Researcher: The target is a bacterial MarR family protein: MPDSNVFNMKREEVLNLLREVTASPGMTQRELSSKIGISLGKLNFILRACIEKGLVKVSNFKKANNRSAYLYYLTPEGFEEKARITYHFLKRKTLEYEALEREIRLLKAELSESKITSRIND

The starting minibinder is: MLEKYFKRYKELSARLDRVLDKANEAGGPVDEEALDEVLRLIYKADKKLEKAYIEKEEEEEANQ

Predicted starting complex, target first:
């Protein structure tokens, strides 16, 4: 595939969208993309995919000043998927932390060939 | 065990739909107090269900 970016949605980006939709109801797609830190085009792609999969719904309504607003919100399926992604993200970050911790321990041992090195690493 | 959290979320989602539908049928503005309250409850229910789901997944992994 010459360009897999169209189909390559990072779990972190999907998670960020699902969390922000619930935490900040009433945001436009432009506001969501800015808050999450991705392009508007990528936000639109991810959001449309989530709606098509039945994870997110969209509704419109009028405010007191007669302005229209959109509300994106999670379906029960979207909520379950968000929880699943959150768990996998935590698991991955925990593994990354453990690897970093090991690397720091190795560096401390290399820098300190003195008698205190092994006690610090406990 | 997660069923009660799913049921609560579905109930709140249905309340949200009713708040929006009522305004749209009348052709006027949404009841903003009702909308804000249901959205607040949805957020709280979302966090409770997320925590319960993660705890269940951790228990299942520990029992492998």
């Amino acid at each position: 595939m010459p360009d897999s970016n169209v189909f390559n949605m990072k779990r972190e980006e999907v998670l960020n969208l699902l969390r922000e939709v619930t935490a900040s109801p009433g945001m436009t797609q432009r506001e969501l993309s800015s808050k999450i830190g991705i392009s508007l085009g990528k936000l639109n792609f991810i959001l449309r995919a989530c709606i098509e999969k039945g994870l997110v719904k969209v509704s419109n309504f009028k405010k007191a000043n007669n302005r229209s607003a959109y509300l994106y919100y999670l379906t029960p399926e979207g909520f379950e998927e968000k929880a699943r992604i959150t768990y996998h993200f935590l698991k991955r970050k925990t593994l990354e932390y453990e690897a970093l911790e090991r690397e720091i321990r190795l560096l401390k041992a290399e820098l300190s060939e003195s008698k205190i090195t092994s006690r610090i690493n406990d | 065990m997660l069923e009660k959290y799913f049921k609560r979320y579905k109930e709140l989602s249905a309340r949200l739909d009713r708040v929006l539908d009522k305004a749209n049928e009348a052709g006027g503005p949404v009841d903003e107090e009702a909308l804000d309250e249901v959205l607040r409850l949805i957020y709280k229910a979302d966090k409770k269900l997320e925590k319960a789901y993660i705890e269940k997944e951790e228990e299942e992994e520990a029992n492998q």

Modeller: All structures and binding outcomes here are computed predictions, untested by experiment.

Researcher: The first binder variant has valine in place of Gly27, threonine in place of Asp46 and methionine in place of Ile54. What happens?

Modeller: Loop residue Gly27 grazes target Lys62. In helix 2, Asp46 rests against target Thr22 and Phe79 and forms a salt bridge with Lys82, while Ile54 has no steady partner. Predicted binding is far weaker, with no reliable placement of the binder to show why. The start remains the parent sequence, on which further edits are made.

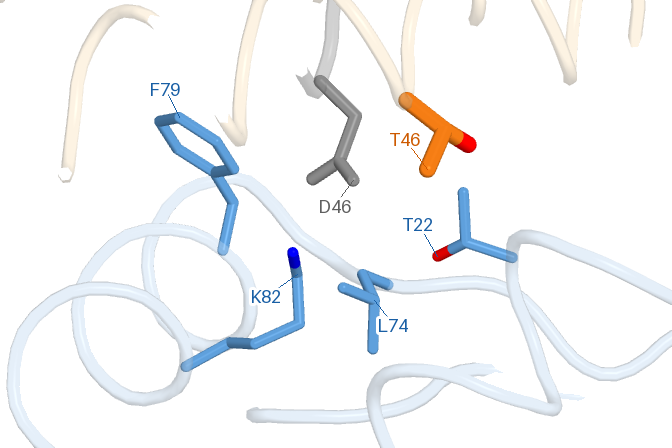
Threonine (orange) in place of binder Asp46 (gray), overlaid on the parent's pose, with target Thr22, Phe79 and Lys82 (blue). The close-ups each come from a single predicted structure, whose polar contacts are dashed; some don't hold up in repeat predictions, and the text doesn't count them.

Researcher: What about threonine in place of Asp46 with tryptophan in place of Glu32?

Modeller: Glu32, early in helix 2, hydrogen-bonds to the backbone of target Ala64. The calculation strongly disfavors this pair and finds no convincing pose. The recurring threonine is a suspect, being uncharged and poorly suited to helices, but its effect is not isolated.

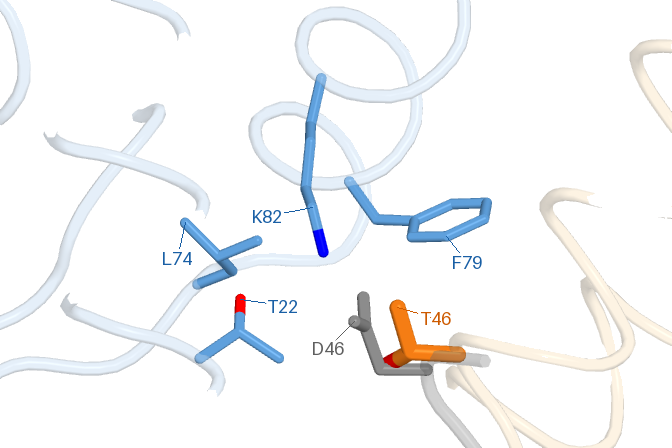
Threonine in place of binder Asp46, near target Thr22, Phe79 and Lys82.

Researcher: And alanine in place of Leu39, glutamate in place of Asp46 and glycine in place of Lys47?

Modeller: On helix 2, Leu39 contacts target Pro25 and Leu71, and Lys47 sits near the like-charged target Arg19. The variant comes out behind in the prediction. Glutamate keeps the salt bridge, but alanine hardly reaches Pro25 and glycine has no partner. Lost packing and a floppier helix are plausible causes.

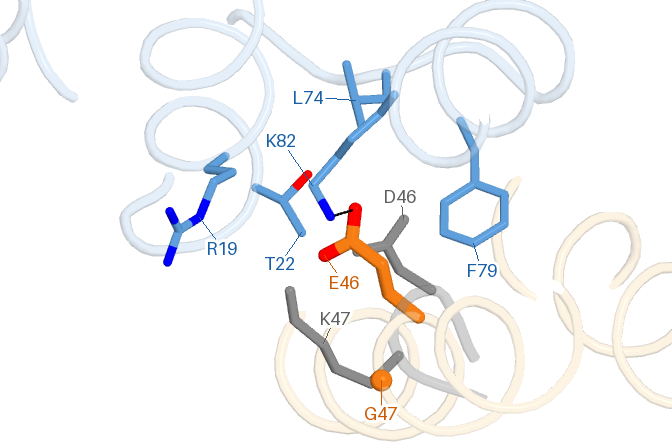
Glutamate and glycine in place of binder Asp46 and Lys47, with target Arg19, Phe79 and Lys82.

Researcher: How does isoleucine in place of Leu16 fare with valine in place of Lys47?

Modeller: Leu16, on helix 1, lies against the target's strand residues Leu71 and Tyr73. The pair is predicted to be neutral. Isoleucine retains only Tyr73, and valine removes the charge near target Arg19, so the effects may be small or may cancel.

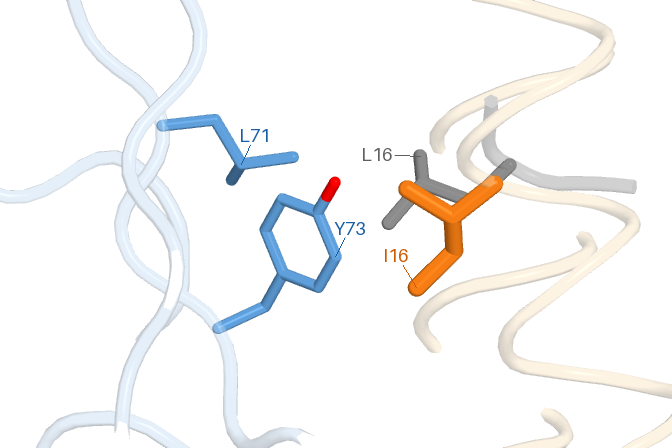
Isoleucine in place of binder Leu16, beside target Leu71 and Tyr73.

Researcher: Take leucine in place of Phe6, alanine in place of Asp46 and leucine in place of Glu50.

Modeller: Phe6, on helix 1, touches target Glu80, and Glu50, on helix 2, pairs with target Arg19. Predicted binding is about unchanged. Leu6 only brushes Glu80 and Ala46 loses its salt bridge, but Leu50 settles against target Phe79, Ala83 and Thr86, perhaps offsetting the losses.

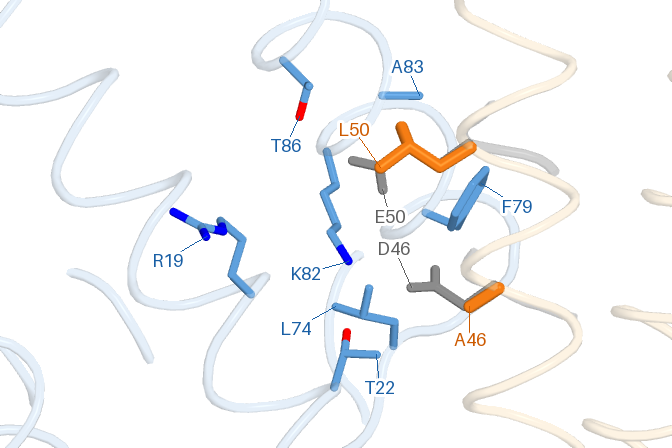
Leucine and alanine in place of binder Glu50 and Asp46, with target Phe79, Lys82, Ala83 and Thr86.

Researcher: What of leucine in place of Asp17, glutamate in place of Asp46 and aspartate in place of Glu50?

Modeller: Asp17, on helix 1, makes a salt bridge with target Lys57 and a hydrogen bond to Tyr73. The calculation disfavors this variant. Leucine merely leans on Tyr73, while both new acids pair with target Lys82. Losing the polar bonds of Asp17 probably contributes.

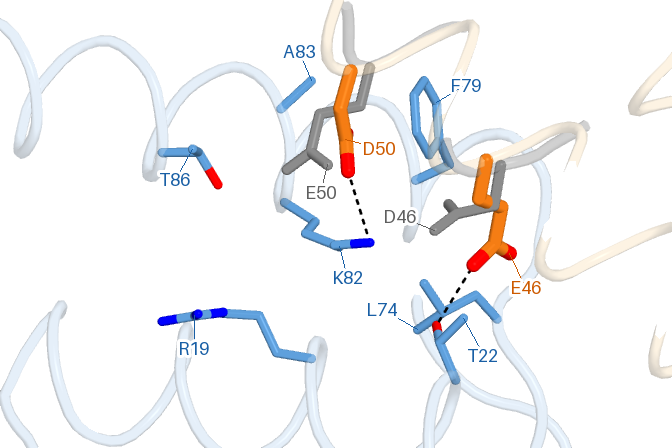
Glutamate and aspartate in place of binder Asp46 and Glu50, with target Arg19, Thr22 and Lys82.

Researcher: And lysine in place of Leu20 with methionine in place of Leu39?

Modeller: Leu20, on helix 1, sits against target Phe61. Predicted binding is weaker. Methionine preserves the contacts of Leu39, whereas lysine shifts to target Ser59, suggesting that the Phe61 ring prefers a nonpolar neighbor.

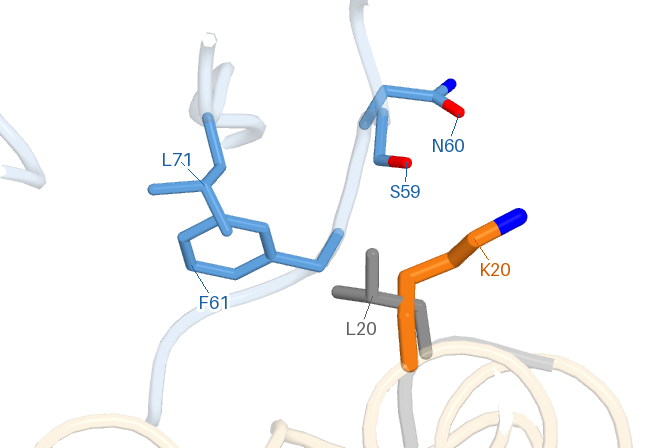
Lysine in place of binder Leu20, near target Ser59 and Phe61.

Researcher: What does alanine in place of Leu16 do alone?

Modeller: It trims the side chain touching target Leu71 and Tyr73, and the prediction is essentially level. Alanine makes no lasting contact, so that packing appears dispensable.

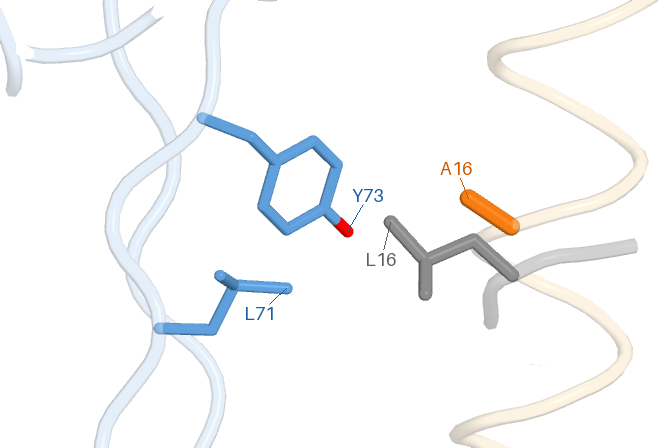
Alanine in place of binder Leu16, with target Leu71 and Tyr73.

Researcher: Consider aspartate in place of Val30 and tryptophan in place of Ile54.

Modeller: Val30, in the loop, touches target Phe61 and shares a backbone hydrogen bond with Lys62; Ile54 has no regular contact. This comes out far behind in the prediction, without a dependable pose. A charge beside Phe61 could be costly, though the bulky tryptophan may also matter.

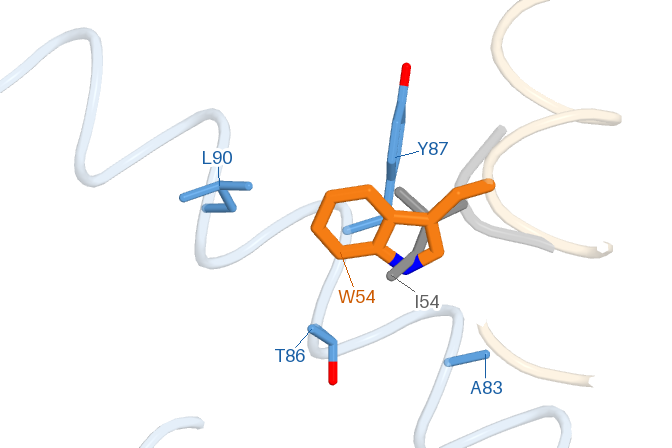
Tryptophan in place of binder Ile54, near target Thr86, Tyr87 and Leu90.

Researcher: What about aspartate in place of Gly27?

Modeller: That loop glycine only skims target Lys62. Predicted binding is stronger, and this becomes the parent sequence. Aspartate forms a salt bridge with the lysine, the likely source of the gain. Elsewhere, target Tyr87 trades a contact with binder Glu57 for a hydrogen bond with binder Glu60.

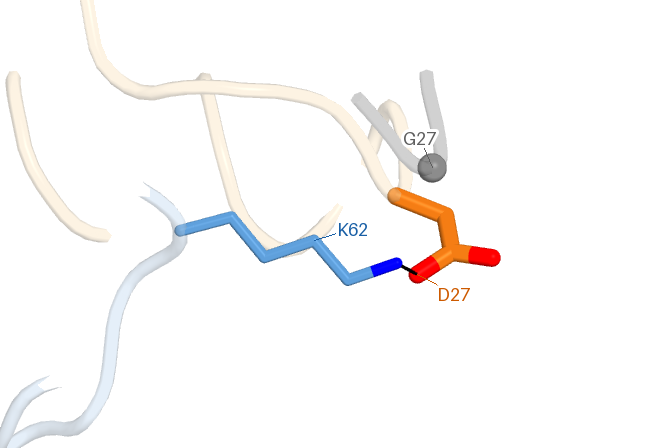
Aspartate in place of binder Gly27, beside target Lys62.

Researcher: Next, tyrosine in place of Leu20, phenylalanine in place of Tyr43 and methionine in place of Ile54?

Modeller: Here Leu20 contacts target Phe61 and Tyr73, Tyr43 on helix 2 meets target Ala23, and Ile54 grazes target Leu90. The combination is predicted to be deleterious. The new residues keep those partners, but binder Asn24 loses its hydrogen bond to the backbone of target Asn60, and binder Asp27 its salt bridge. The larger Tyr20 may displace that region.

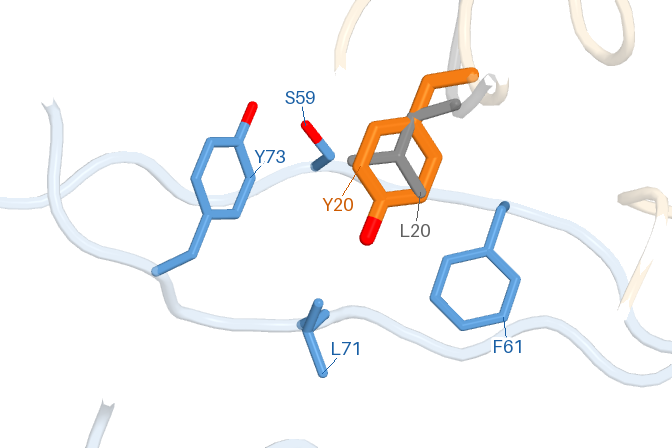
Tyrosine in place of binder Leu20, with target Ser59, Phe61 and Tyr73.

Researcher: And tyrosine in place of Asp46, threonine in place of Leu49 and leucine in place of Glu50?

Modeller: The two acids pair with target Lys82 and Arg19, and Leu49 covers target Phe79 and Ala83. Predicted binding weakens. Both salt bridges go, Thr49 keeps only Phe79, and Leu50 reaches only Ala83. Tyr46 still touches target Thr22 and Phe79, but the packing apparently cannot repay the losses.

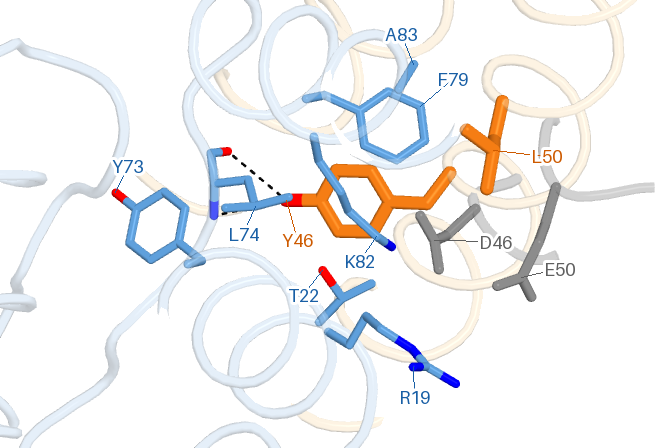
Tyrosine and leucine in place of binder Asp46 and Glu50, with target Arg19, Phe79, Lys82 and Ala83.

Researcher: How about leucine in place of Glu50 with lysine in place of Glu57?

Modeller: Glu50 pairs with target Arg19, and Glu57, farther along helix 2, touches target Leu90. The calculation favors this variant, and both edits join the parent sequence. Leu50 nestles against target Phe79, Ala83 and Thr86, Lys57 lies on target Tyr87, and binder Glu61 gains a salt bridge with target Lys91. Leucine plausibly suits this largely nonpolar helix face, though the credit cannot be divided.

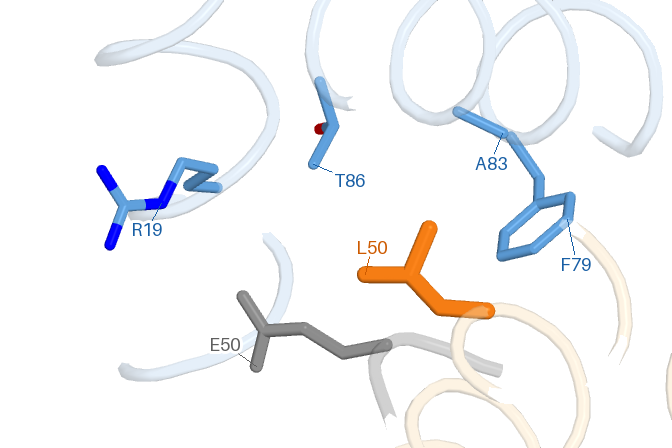
Leucine in place of binder Glu50, with target Arg19, Phe79, Ala83 and Thr86.

Researcher: Take tryptophan in place of both Glu32 and Ile54, with valine in place of Lys57.

Modeller: Glu32 bonds to the backbone of target Ala64, while the other two contact target Tyr87. Predicted binding is much weaker. Trp32 meets target Phe61 and Lys63, Trp54 moves to target Leu90, and Val57 stays on Tyr87. The binder's loop loses its salt bridge and backbone bond to target Lys62, possibly pried away by the added bulk.

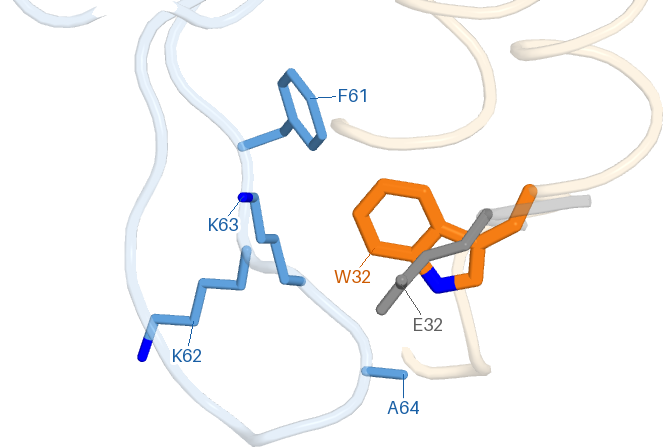
Tryptophan in place of binder Glu32, near target Phe61, Lys62, Lys63 and Ala64.

Researcher: What does valine in place of Leu50 do?

Modeller: Leu50 spans target Phe79, Ala83 and Thr86. Valine comes out behind in the prediction. It keeps the latter two but misses Phe79, so leucine's extra reach seems to matter.

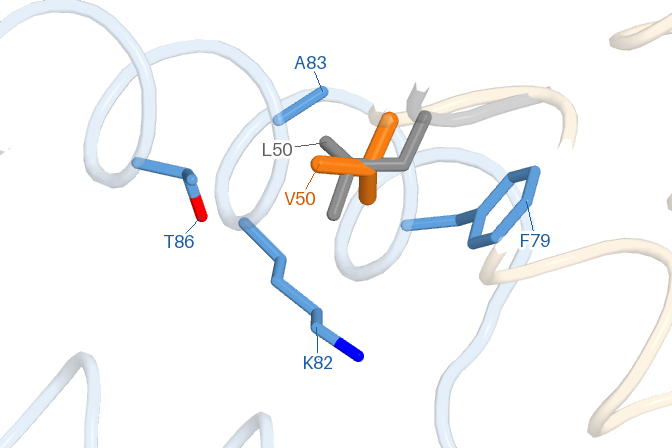
Valine in place of binder Leu50, with target Phe79, Ala83 and Thr86.

Researcher: And phenylalanine in place of Tyr9 with alanine in place of Asp46?

Modeller: Tyr9, on helix 1, rests on target Pro76 and Phe79; Asp46 still engages target Thr22, Phe79 and Lys82. The pair is disfavored by the calculation. Phenylalanine preserves the ring contacts, while alanine holds only Phe79, making the lost salt bridge and Thr22 contact the likelier cause.

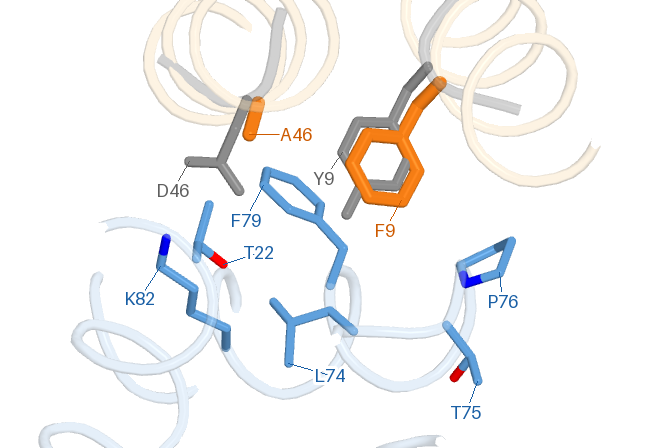
Phenylalanine and alanine in place of binder Tyr9 and Asp46, with target Thr22, Pro76, Phe79 and Lys82.

Researcher: What of tryptophan in place of Pro29 and proline in place of Leu39?

Modeller: Pro29, in the loop, touches target Lys63, and Leu39 now touches only target Pro25. Predicted binding is much the same. Tryptophan spreads over target Lys62, Lys63, Ala64 and Asn66, and the loop gains backbone hydrogen bonds. Proline keeps the Pro25 contact but tends to strain helices, which may cancel those gains.

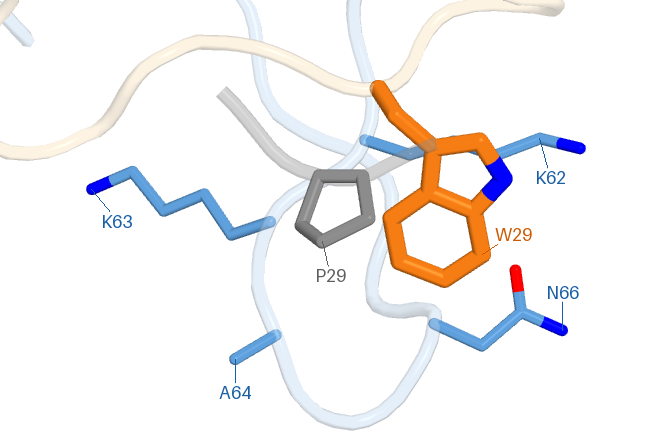
Tryptophan in place of binder Pro29, with target Lys62, Lys63, Ala64 and Asn66.

Researcher: Consider tyrosine in place of Leu2, glutamine in place of Glu32 and isoleucine in place of Leu39.

Modeller: Leu2, on helix 1, has no steady partner, Glu32 bonds to target Ala64, and Leu39 meets target Pro25. The set is predicted to be beneficial and enters the parent sequence. Ile39 reaches both Pro25 and target Leu71. Tyr2 just brushes target Phe79 and Glu80, as Gln32 does target Phe61 and Lys63. Isoleucine's fit may explain the gain, but no variant isolates it.

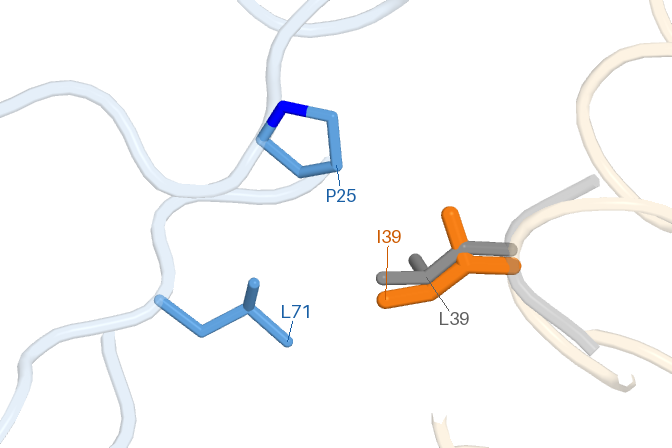
Isoleucine in place of binder Leu39, beside target Pro25 and Leu71.

Researcher: And glycine in place of Asp27 with alanine in place of Tyr43?

Modeller: Asp27 pairs with target Lys62, and Tyr43 lies on target Thr22 and Ala23. The variant is predicted to be neutral, so the parent sequence stays. Both the salt bridge and the ring's packing disappear; the contacts do not explain why this costs so little.

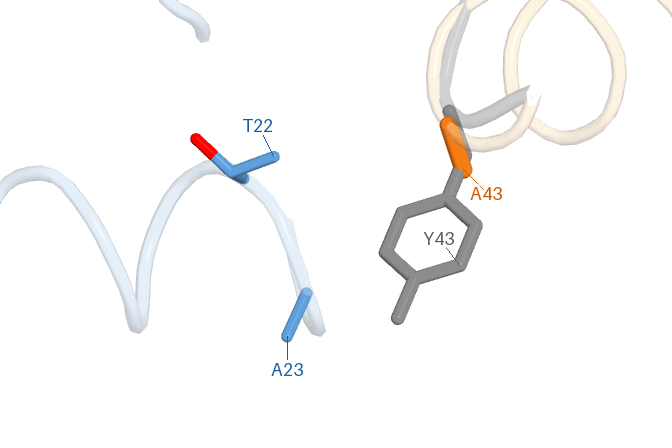
Alanine in place of binder Tyr43, near target Thr22 and Ala23.

Researcher: Which design ranks highest overall?

Modeller: The one carrying Tyr2, Asp27, Gln32, Ile39, Leu50 and Lys57, with predicted binding far stronger than the start's and a confidently modelled interface: MYEKYFKRYKELSARLDRVLDKANEADGPVDQEALDEVIRLIYKADKKLLKAYIEKKEEEEANQ

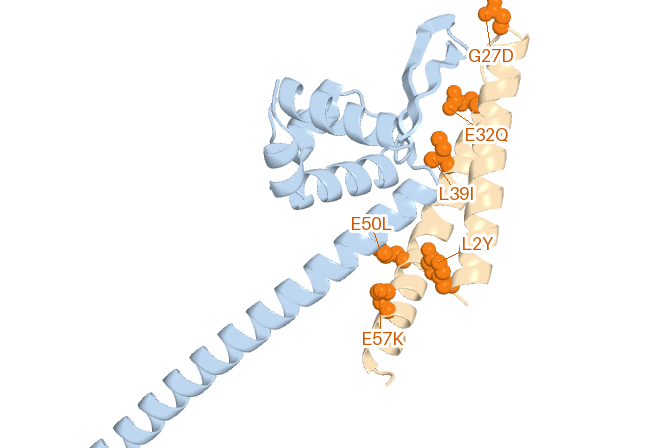
The final complex, with the target pale blue, the binder pale orange and side chains that differ from the start as orange spheres.

Researcher: What does this target want from a binder?

Modeller: The predictions favor nonpolar packing bordered by salt bridges. Against the target's helices, that means leucine at binder position 50, long enough to reach target Phe79, beside binder Leu49 and an acid at 46 facing target Lys82. Around target Phe61 and Leu71, they favor medium-sized hydrophobic residues at binder positions 20, 30 and 39. Aspartates at 17 and 27 complement target Lys57 and Lys62, although the benefit at 27 seems to depend on context. Binder positions 16 and 43 appear tolerant.

The calculations disfavor valine at 50, and variants with charge at 20 or 30, threonine at 46, or tryptophan at 32 or 54. Apart from the valine, those warnings come from combined edits, so individual blame is uncertain.